Engineer: The target is large ribosomal subunit protein bL21 from Bacteria candidate phyla: MFAVIESKGFQYVVTKGQKIKIPAIIAEKGKEVEFDKVLMIKDNGKTLVGKPYVEGAKVKGIVKECGRFPKIVVFKFIRKEKYRRKRGHHQAFCEVEITSIQR

The starting antibody Fv is: VH: QVQLVQSGAEVKKPGASVKVSCKASGYTSDFYLMHWVRQAPGQGLEWMGRIWSLIVLAKYAPRLQDRVTMTRDTSTSTVYMELSSLRSEDTAVYYCARSEPLGPIDYWGQGTTVTVSS VL: DVVMTQSPLSLPVTLGQPASISCKSSQSLLYYDGNTLLHWFQQRPGQSPRRLIYKVSNRDSGVPDRFSGSGSGTDFTLKISRVEAEDVGVYYCMQDLQQTLTFGQGTRLEIK

A model of the two together, with the target as the first chain:
């Protein structure tokens, strides 16, 4: 079983138990986080595709740790694209362990 | 035995549109990304955009976004790329290329030559 | 946008000698799953590109072990330990961070 979630313009393909690093997310270790923008869920050949989001679906995780990405030596201001915002500064991240995918 | 088979070569006049098809077969998964990449004669590879196989969401290269449209037909496992307002600089080989959602491109179509001439 | 810069753009090599191609990205290619999304493709004359190396250092199936990839952060290298005649072609690095692609300019490898 996996899901495709959207957070702040980024899409993530996630499974239960996976640890993922998410930029610009809240930074309290041990807190539960919830992703309610679920684009798709796939479970053993059964697929739920959202229009654009799967209604009632939720993905939950626990913040494991937070830190910063290494600084990149490019100072560019780029609008509307998340990866444009990574240029020219240290980017905060939190590592989140996915605990459930609920449909 | 994954295969991507593209439609045949096209000759177009400036200002026209072209629609190239890419039919996928032999996949074990119905969830993937389809990219379109073009190559002008003697030039490098230029990404044009991509579409998901299942999610109704496309993303286009900023340089082309006002002229390119990508669509899909799930019943035939076919993805389409349409480029409008053609110019001579759009003369290129157009490739479709597939990736798994978390993987890089792993399969390429044979390419479709589009020639734009007066 | 992520800019990918290759060097050299032209690489004449004596048969049997090593070759090295550099690729630099304008930003880190570390994805949120811990993988670094830098890949290498080969395009032989008159053919579609094919994947050689994915995620920095993983050799694709059927790729000879004389090809190797390395690097971290923003600096990456493709090496061919002993160039053979079949290695003639153009080599591209590519990033696919967030399912958008940027290719390097390409490095033309030729036997001198």
């Amino acid at each position: 079983m996996f899901a495709v979630i959207e957070s702040k313009g980024f899409q993530y393909v996630v499974t239960k138990g996976q640890k993922i690093k998410i930029p610009a997310i809240i930074a309290e270790k041990g807190k539960e986080v919830e992703f309610d923008k679920v684009l798709m869920i796939k479970d053993n050949g059964k697929t739920l595709v959202g229009k654009p989001y799967v209604e009632g679906a939720k993905v939950k995780g626990i913040v494991k740790e937070c830190g910063r990405f290494p600084k990149i030596v490019v100072f560019k201001f780029i609008r509307k694209e998340k990866y444009r915002r990574k240029r020219g500064h240290h980017q905060a991240f939190c590592e989140v362990e996915i605990t459930s995918i609920q449909r | 035995q994954v295969q991507l088979v593209q439609s045949g070569a096209e000759v177009k006049k400036p200002g026209a549109s072209v629609k190239v098809s890419c039919k996928a077969s032999g996949y074990t998964s119905d969830f993937y990304l389809m990219h379109w990449v073009r190559q002008a004669p003697g030039q490098g590879l230029e990404w044009m955009g991509r579409i998901w196989s299942l999610i109704v969401l496309a993303k286009y290269a900023p340089r082309l976004q006002d002229r390119v449209t990508m669509t899909r037909d799930t019943s035939t496992s076919t993805v389409y790329m349409e480029l409008s307002s053609l110019r001579s600089e759009d003369t290129a080989v157009y490739y479709c290329a597939r990736s798994e959602p978390l993987g890089p491109i792993d399969y390429w179509g044979q390419g479709t030559t589009v020639t734009v001439s007066s | 946008d992520v800019v990918m810069t290759q060097s050299p753009l032209s690489l004449p090599v004596t048969l049997g000698q090593p070759a090295s191609i550099s690729c630099k990205s304008s930003q880190s290619l570390l994805y949120y799953d811990g993988n670094t999304l830098l890949h290498w493709f080969q395009q032989r004359p008159g053919q579609s590109p094919r994947r050689l190396i994915y995620k920095v250092s993983n050799r694709d199936s059927g790729v000879p072990d004389r090809f190797s990839g390395s690097g971290s952060g923003t600096d990456f290298t493709l090496k061919i330990s002993r160039v053979e005649a079949e290695d003639v072609g153009v080599y591209y690095c590519m990033q696919d961070l967030q399912q958008t692609l940027t290719f390097g300019q390409g490095t033309r490898l030729e036997i001198k």

Analyst: All structures and binding outcomes here are computed, and nothing has been measured.

Engineer: The first mutant pairs H:F31D with H:L57Y, numbering each chain sequentially, with H: for heavy, L: for light and no prefix for the target. H:F31 rests against F2, V4 and M40, while H:L57 grazes Q11. How does it fare?

Analyst: It underperforms the start in silico, so the start stays. No reliable binding arrangement emerges. Placing a charge against a hydrophobic patch is plausibly costly, though the larger tyrosine may contribute.

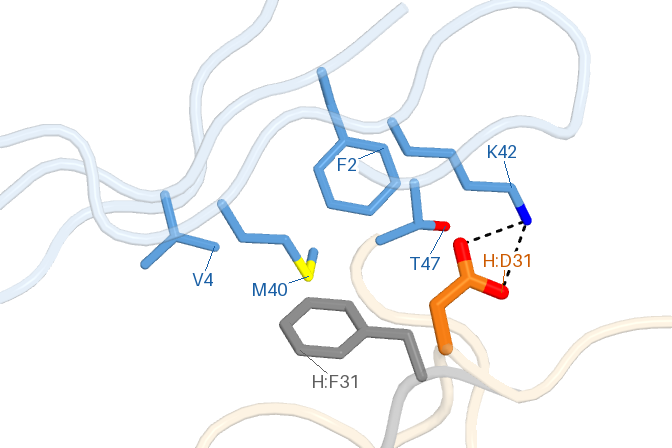
H:F31D beside F2, V4 and M40, with the old side chain gray, the new one orange and target residues blue. Throughout, dashed lines are the polar contacts of just the one model drawn; the text goes by what most predictions agree on, which may be fewer bonds.

Engineer: What about H:F31L, at that same patch, with L:Y32F? The tyrosine, in CDR-L1, lies against K21, P23 and F69.

Analyst: This mutant outperforms the start in silico and becomes the best design so far. The binder shifts, with H:L31 keeping F2 and L:F32 meeting P23, F69, Q91 and F93. H:W52 gains Q11, and H:P101 replaces H:L102 against V13. Dropping the hydroxyl may suit the largely nonpolar surface around P23, but neither substitution can be credited alone.

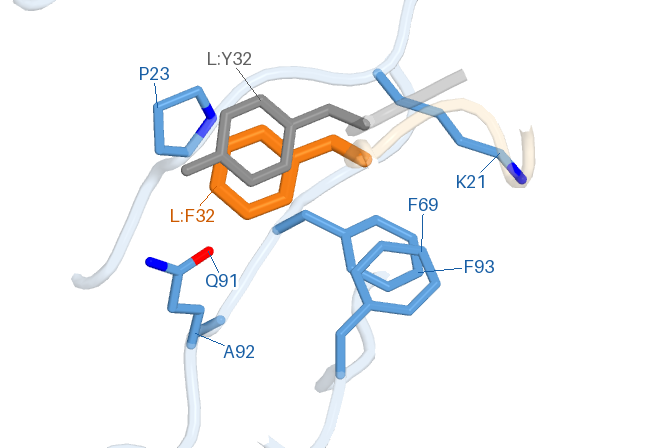
L:Y32F among P23, F69, Q91 and F93, with the old binder laid onto the new pose.

Engineer: Building on that, take H:L31V and H:L57F. These leucines currently contact F2 and Q11, respectively.

Analyst: The pair underperforms by a wide margin in silico, and its placement on the target is uncertain. Valine may be too short to reach F2 well, or the phenyl ring too bulky beside Q11.

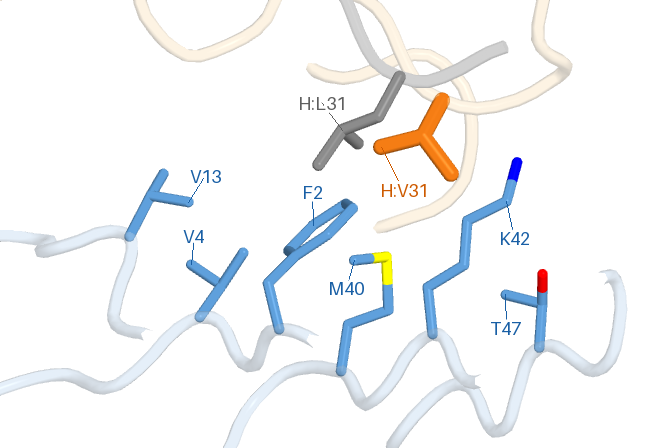
H:L31V near F2, V4, V13 and M40.

Engineer: And H:L102N with L:F32D? H:L102, in CDR-H3, only brushes Q11, whereas L:F32 sits among P23, F69, Q91 and F93.

Analyst: It too underperforms heavily in silico, leaving no trustworthy structure to inspect. I suspect the aspartate, since a carboxylate gives up water for little return among hydrophobic rings, but the asparagine's effect is not separated.

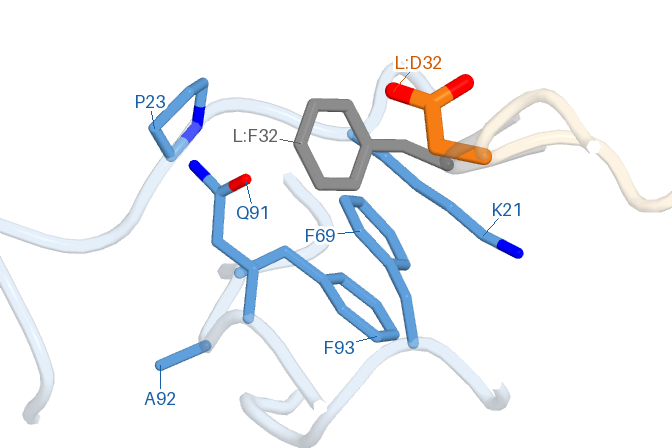
L:F32D among P23, F69, Q91 and F93.

Engineer: Suppose that phenylalanine changes through L:F32T, alongside L:Y31W. L:Y31 leans on the target's F10.

Analyst: In silico, the mutant greatly underperforms the best design so far and cannot be placed with confidence. Threonine is probably too small and polar to cover P23 and F69, and tryptophan could crowd F10.

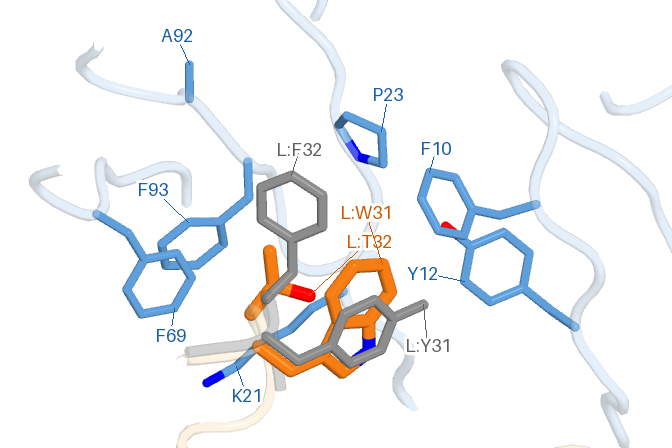
L:F32T and L:Y31W near F10, P23, F69 and F93, with the mutant laid onto the earlier design's pose.

Engineer: How do H:V56P and H:L102Q do? H:V56, in CDR-H2, has no consistent partner, and H:L102 has just its faint contact with Q11.

Analyst: Together they outperform in silico, and both are carried forward. H:P56 reaches V49, and H:Q102 hydrogen-bonds to the backbone of Q11. H:L31 adds V13, while H:W52 adds V4 and V13. Proline may steady its loop, and glutamine offers a long polar arm where leucine cannot hydrogen-bond. Either could account for the gain.

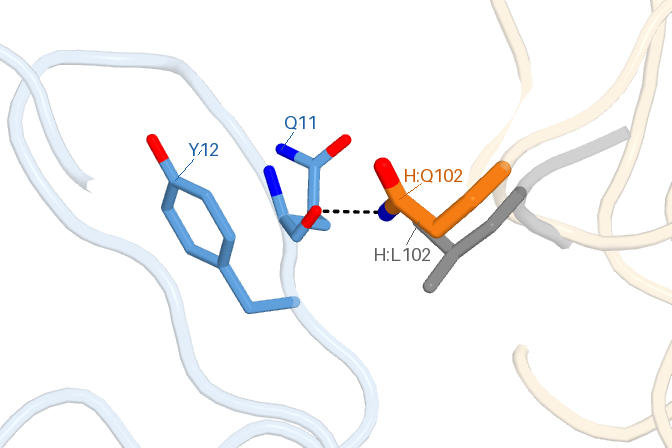
H:L102Q beside Q11 and Y12.

Engineer: Next is H:I105S with L:F32Y. H:I105 makes no lasting target contact, and L:F32 now touches F10, P23 and F69.

Analyst: This underperforms the new best design so far in silico. H:S105 is also unengaged, while L:Y32 meets F10, K21, I22 and P23, leaving F69 to L:L30. H:W52 hydrogen-bonds to Q11 but loses V13, and H:L57 gains L39. The hydroxyl may steer the ring away from F69, although serine could also weaken CDR-H3 from within.

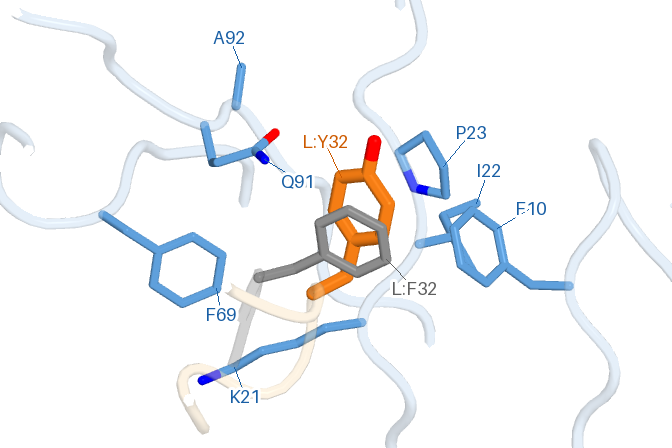
L:F32Y among F10, K21, I22, P23 and F69.

Engineer: What happens with H:L31K and H:R50L? The leucine lies against F2 and V13, and the arginine skims Q11.

Analyst: The mutant underperforms sharply in silico. The binder moves, H:K31 retains only F2, and H:L50 finds no stable partner. New contacts from H:D30 to K42 and L:L30 to F69 do not compensate. Charge at H:31 probably suits the hydrophobic patch poorly, and removing the arginine may disturb neighbouring loops.

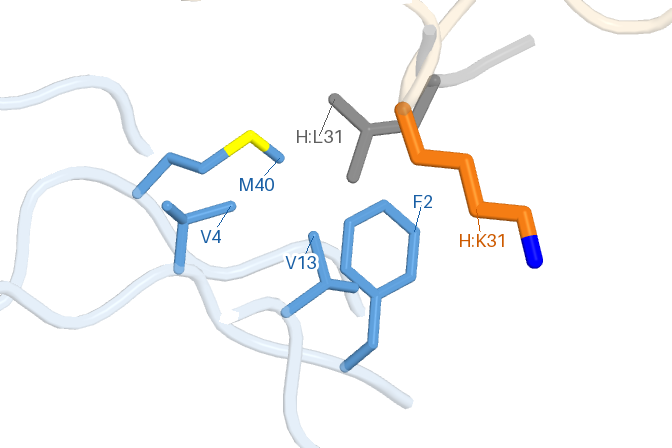
H:L31K near F2, V4, V13 and M40.

Engineer: Consider L:Y31H with L:F32L. Both old rings touch F10, and L:F32 also contacts P23 and F69.

Analyst: That combination outperforms in silico and becomes the best design so far. L:L32 nestles among K21, P23, F69 and F93, while L:H31 only grazes F69. Backbone hydrogen bonds now join L:S26 to V74 and L:S28 to I72, and L:L30 meets F69, although H:Q102 loses its bond to Q11. The smaller side chains may let CDR-L1 settle along the target's strand.

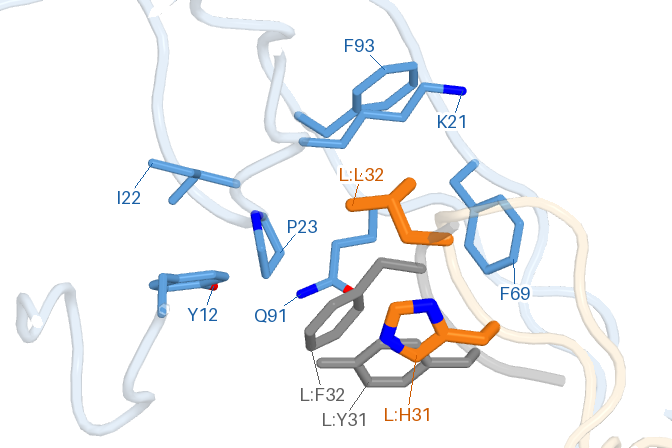
L:F32L and L:Y31H near K21, P23, F69 and F93.

Engineer: From there, what of H:L54E with L:L32F? H:L54 rests on M40, and L:L32 has the contacts you just described.

Analyst: In silico it underperforms. H:E54 still touches M40, and L:F32 keeps the leucine's partners and adds I22. However, the binder shifts, losing the backbone bonds to I72 and V74 and the contact between L:L30 and F69. The larger ring may push CDR-L1 off the strand, and glutamate is an unlikely match for methionine.

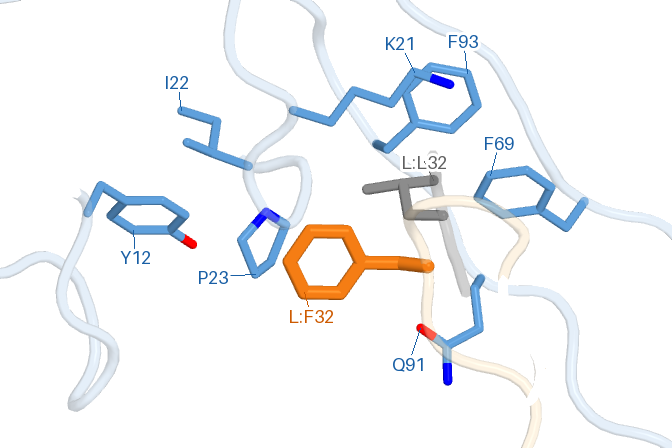
L:L32F among K21, I22, P23, F69 and F93.

Engineer: Another mutant replaces that same light-chain leucine through L:L32Y and adds H:L57H, where the old side chain meets Q11.

Analyst: It underperforms severely in silico. In a shifted arrangement, L:Y32 contacts F10, I22, P23, A92 and F93 and hydrogen-bonds to Q91, while H:H57 only brushes L39 and P52. The light chain gains other contacts at F10 and Q91, but L:S26 loses its bond to V74, H:W52 loses V13 and H:L54 loses M40. Accommodating these residues seems to cost both chains their fit elsewhere.

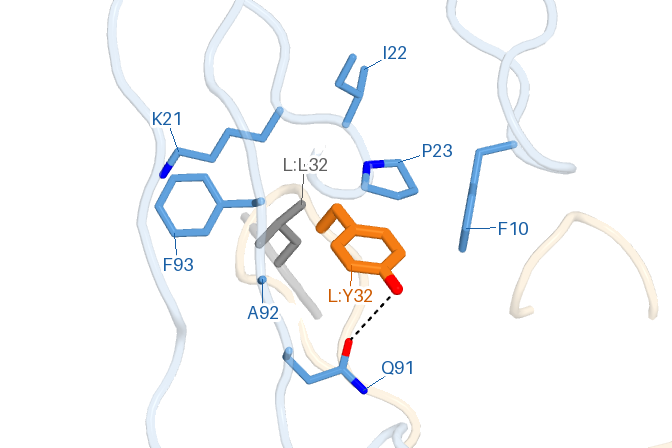
L:L32Y among F10, I22, P23, Q91 and F93.

Engineer: How about H:I55T and L:S28N? H:I55 sits against V4, L39 and M40. L:S28 touches I72 and bonds to its backbone.

Analyst: The best design so far stays, as this mutant underperforms in silico. H:T55 makes only glancing contact with L39 and V49, as does L:N28 with I72. Threonine likely offers too little nonpolar surface, and asparagine may fit less easily than serine beside the strand.

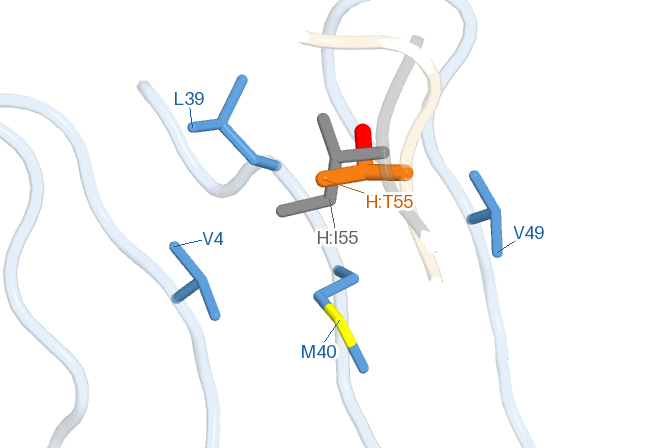
H:I55T near V4, L39, M40 and V49.

Engineer: Now H:Q102W with L:L30V. The glutamine lightly brushes Q11, Y12 and V13, and the leucine leans on F69.

Analyst: These substitutions underperform by a large margin in silico. H:W102 lies against V13 and L:Q98 gains F10, but L:V30 has no steady partner. The backbone bonds to I72 and V74 disappear, as does the bond from L:Q99 to the backbone of G9. Leucine's reach to F69 may help position CDR-L1, or the bulky tryptophan may displace the light chain.

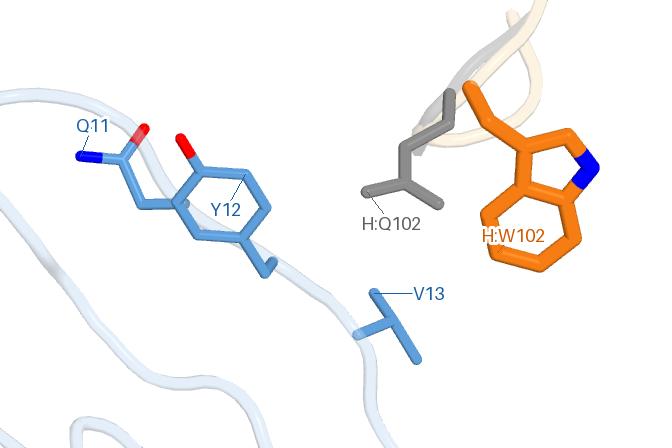
H:Q102W beside Q11, Y12 and V13.

Engineer: What if L:L30T replaces that leucine at F69, while H:I55W replaces the isoleucine at V4, L39 and M40?

Analyst: The result greatly underperforms in silico. H:W55 keeps those partners and adds V49 and P52, but L:T30 disengages. H:L57 gains L39, and H:W52 hydrogen-bonds to Q11 while losing V4 and V13. The salt bridge between H:D30 and K42 also goes. The added bulk may wedge neighbouring residues away, compounding the loss at F69.

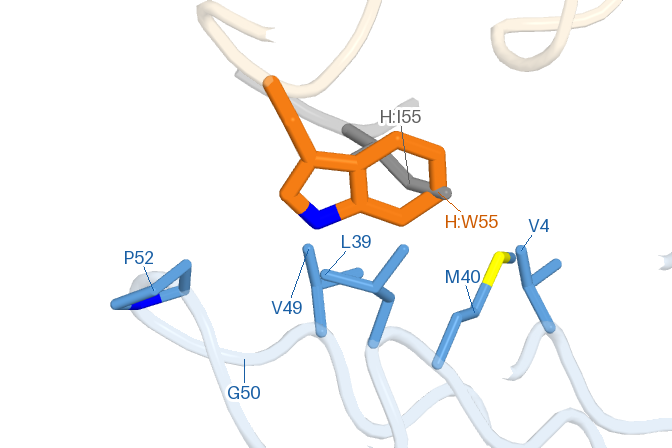
H:I55W among V4, L39, M40, V49 and P52.

Engineer: And H:L31I with H:L57V? H:L31 contacts F2 and V13, and H:L57 contacts Q11.

Analyst: Although the chemistry is similar, the mutant underperforms in silico. H:I31 keeps F2 without V13, and H:V57 meets L39 in place of Q11. Both new residues branch close to the backbone, so shape and reach probably matter as well as hydrophobicity.

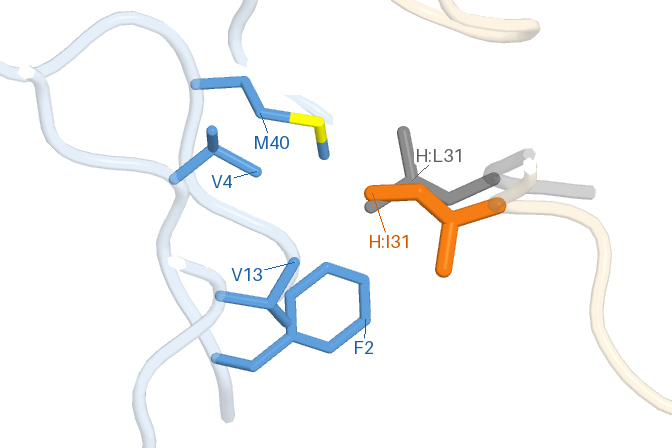
H:L31I near F2, V4, V13 and M40.

Engineer: Take H:D30Q and H:P56Q. The aspartate forms the salt bridge with K42, and the proline now just skims V49.

Analyst: That pair underperforms in silico. H:Q30 still hydrogen-bonds to K42, but H:Q56 has no consistent contact and H:I55 loses L39. A neutral amide gives up the charge attraction, and removing proline may loosen CDR-H2.

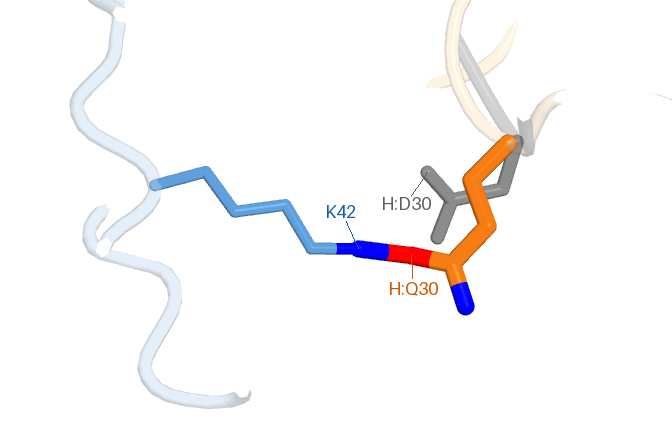
H:D30Q beside K42.

Engineer: What about L:L32F with L:Q99F? L:L32 sits among K21, P23, F69 and F93. L:Q99, in CDR-L3, touches F10 and bonds to the backbone of G9.

Analyst: In silico, it underperforms heavily. L:F32 contacts F10, K21, I22, P23 and F69, while L:F99 has no stable partner. L:L30 gains P70, but the backbone bonds to I72 and V74 vanish, as in the other L:L32F mutant. That repetition suggests the ring disturbs CDR-L1, and a phenyl group at L:99 cannot supply glutamine's hydrogen bond.

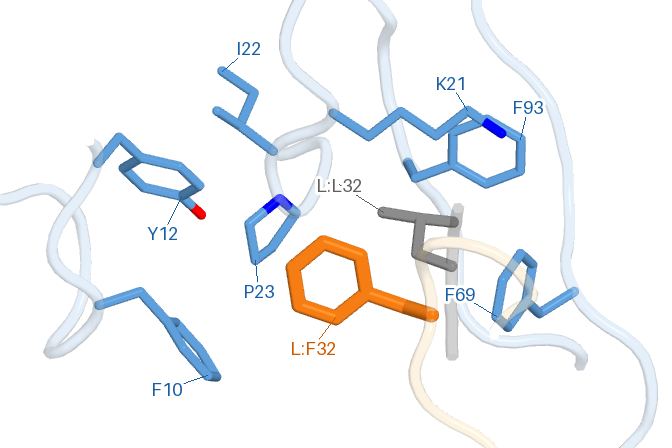
L:L32F among F10, K21, I22, P23 and F69.

Engineer: Which design ranks highest overall?

Analyst: The one carrying H:F31L, H:V56P, H:L102Q, L:Y31H and L:Y32L. It far outperforms the start in silico, with moderate confidence in its predicted interface. Its sequence is: VH: QVQLVQSGAEVKKPGASVKVSCKASGYTSDLYLMHWVRQAPGQGLEWMGRIWSLIPLAKYAPRLQDRVTMTRDTSTSTVYMELSSLRSEDTAVYYCARSEPQGPIDYWGQGTTVTVSS VL: DVVMTQSPLSLPVTLGQPASISCKSSQSLLHLDGNTLLHWFQQRPGQSPRRLIYKVSNRDSGVPDRFSGSGSGTDFTLKISRVEAEDVGVYYCMQDLQQTLTFGQGTRLEIK

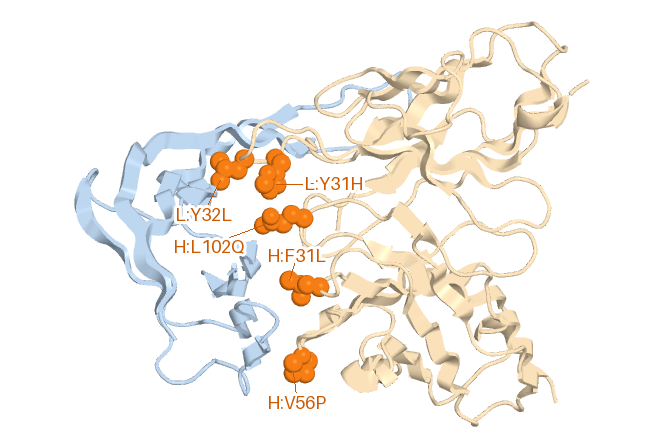
The whole final complex, with the target pale blue, the binder pale orange and side chains that differ from the start as orange spheres.

Engineer: So what does this target want from a binder?

Analyst: The substitutions come in pairs, so each position's preference is an inference. On the heavy chain, the predictions favor hydrophobic cover for the strand residues F2, V4, V13, L39 and M40, supplied by H:L31, H:W52, H:L54, H:I55 and H:P101. Around that patch they favor an acidic H:D30 facing K42, leucine at H:57 beside Q11, and H:P56 together with H:Q102.

On the light chain, they favor leucine at L:32 among K21, P23, F69 and F93, accompanied by L:H31, and another leucine at L:30 reaching F69. In that arrangement L:S26 and L:S28 pair with the backbone of V74 and I72, L:Q27 and framework L:T74 rest on the same strand, and the polar L:Q99 engages G9 and F10.

The predictions argue against charged or beta-branched residues at H:31 and L:32, shorter ones at L:30, and aromatic replacements at H:55, H:57, H:102 and L:99. They also disfavor returning a ring to L:32. A larger side chain can touch more of the target and still rank lower when the surrounding loops lose their hold.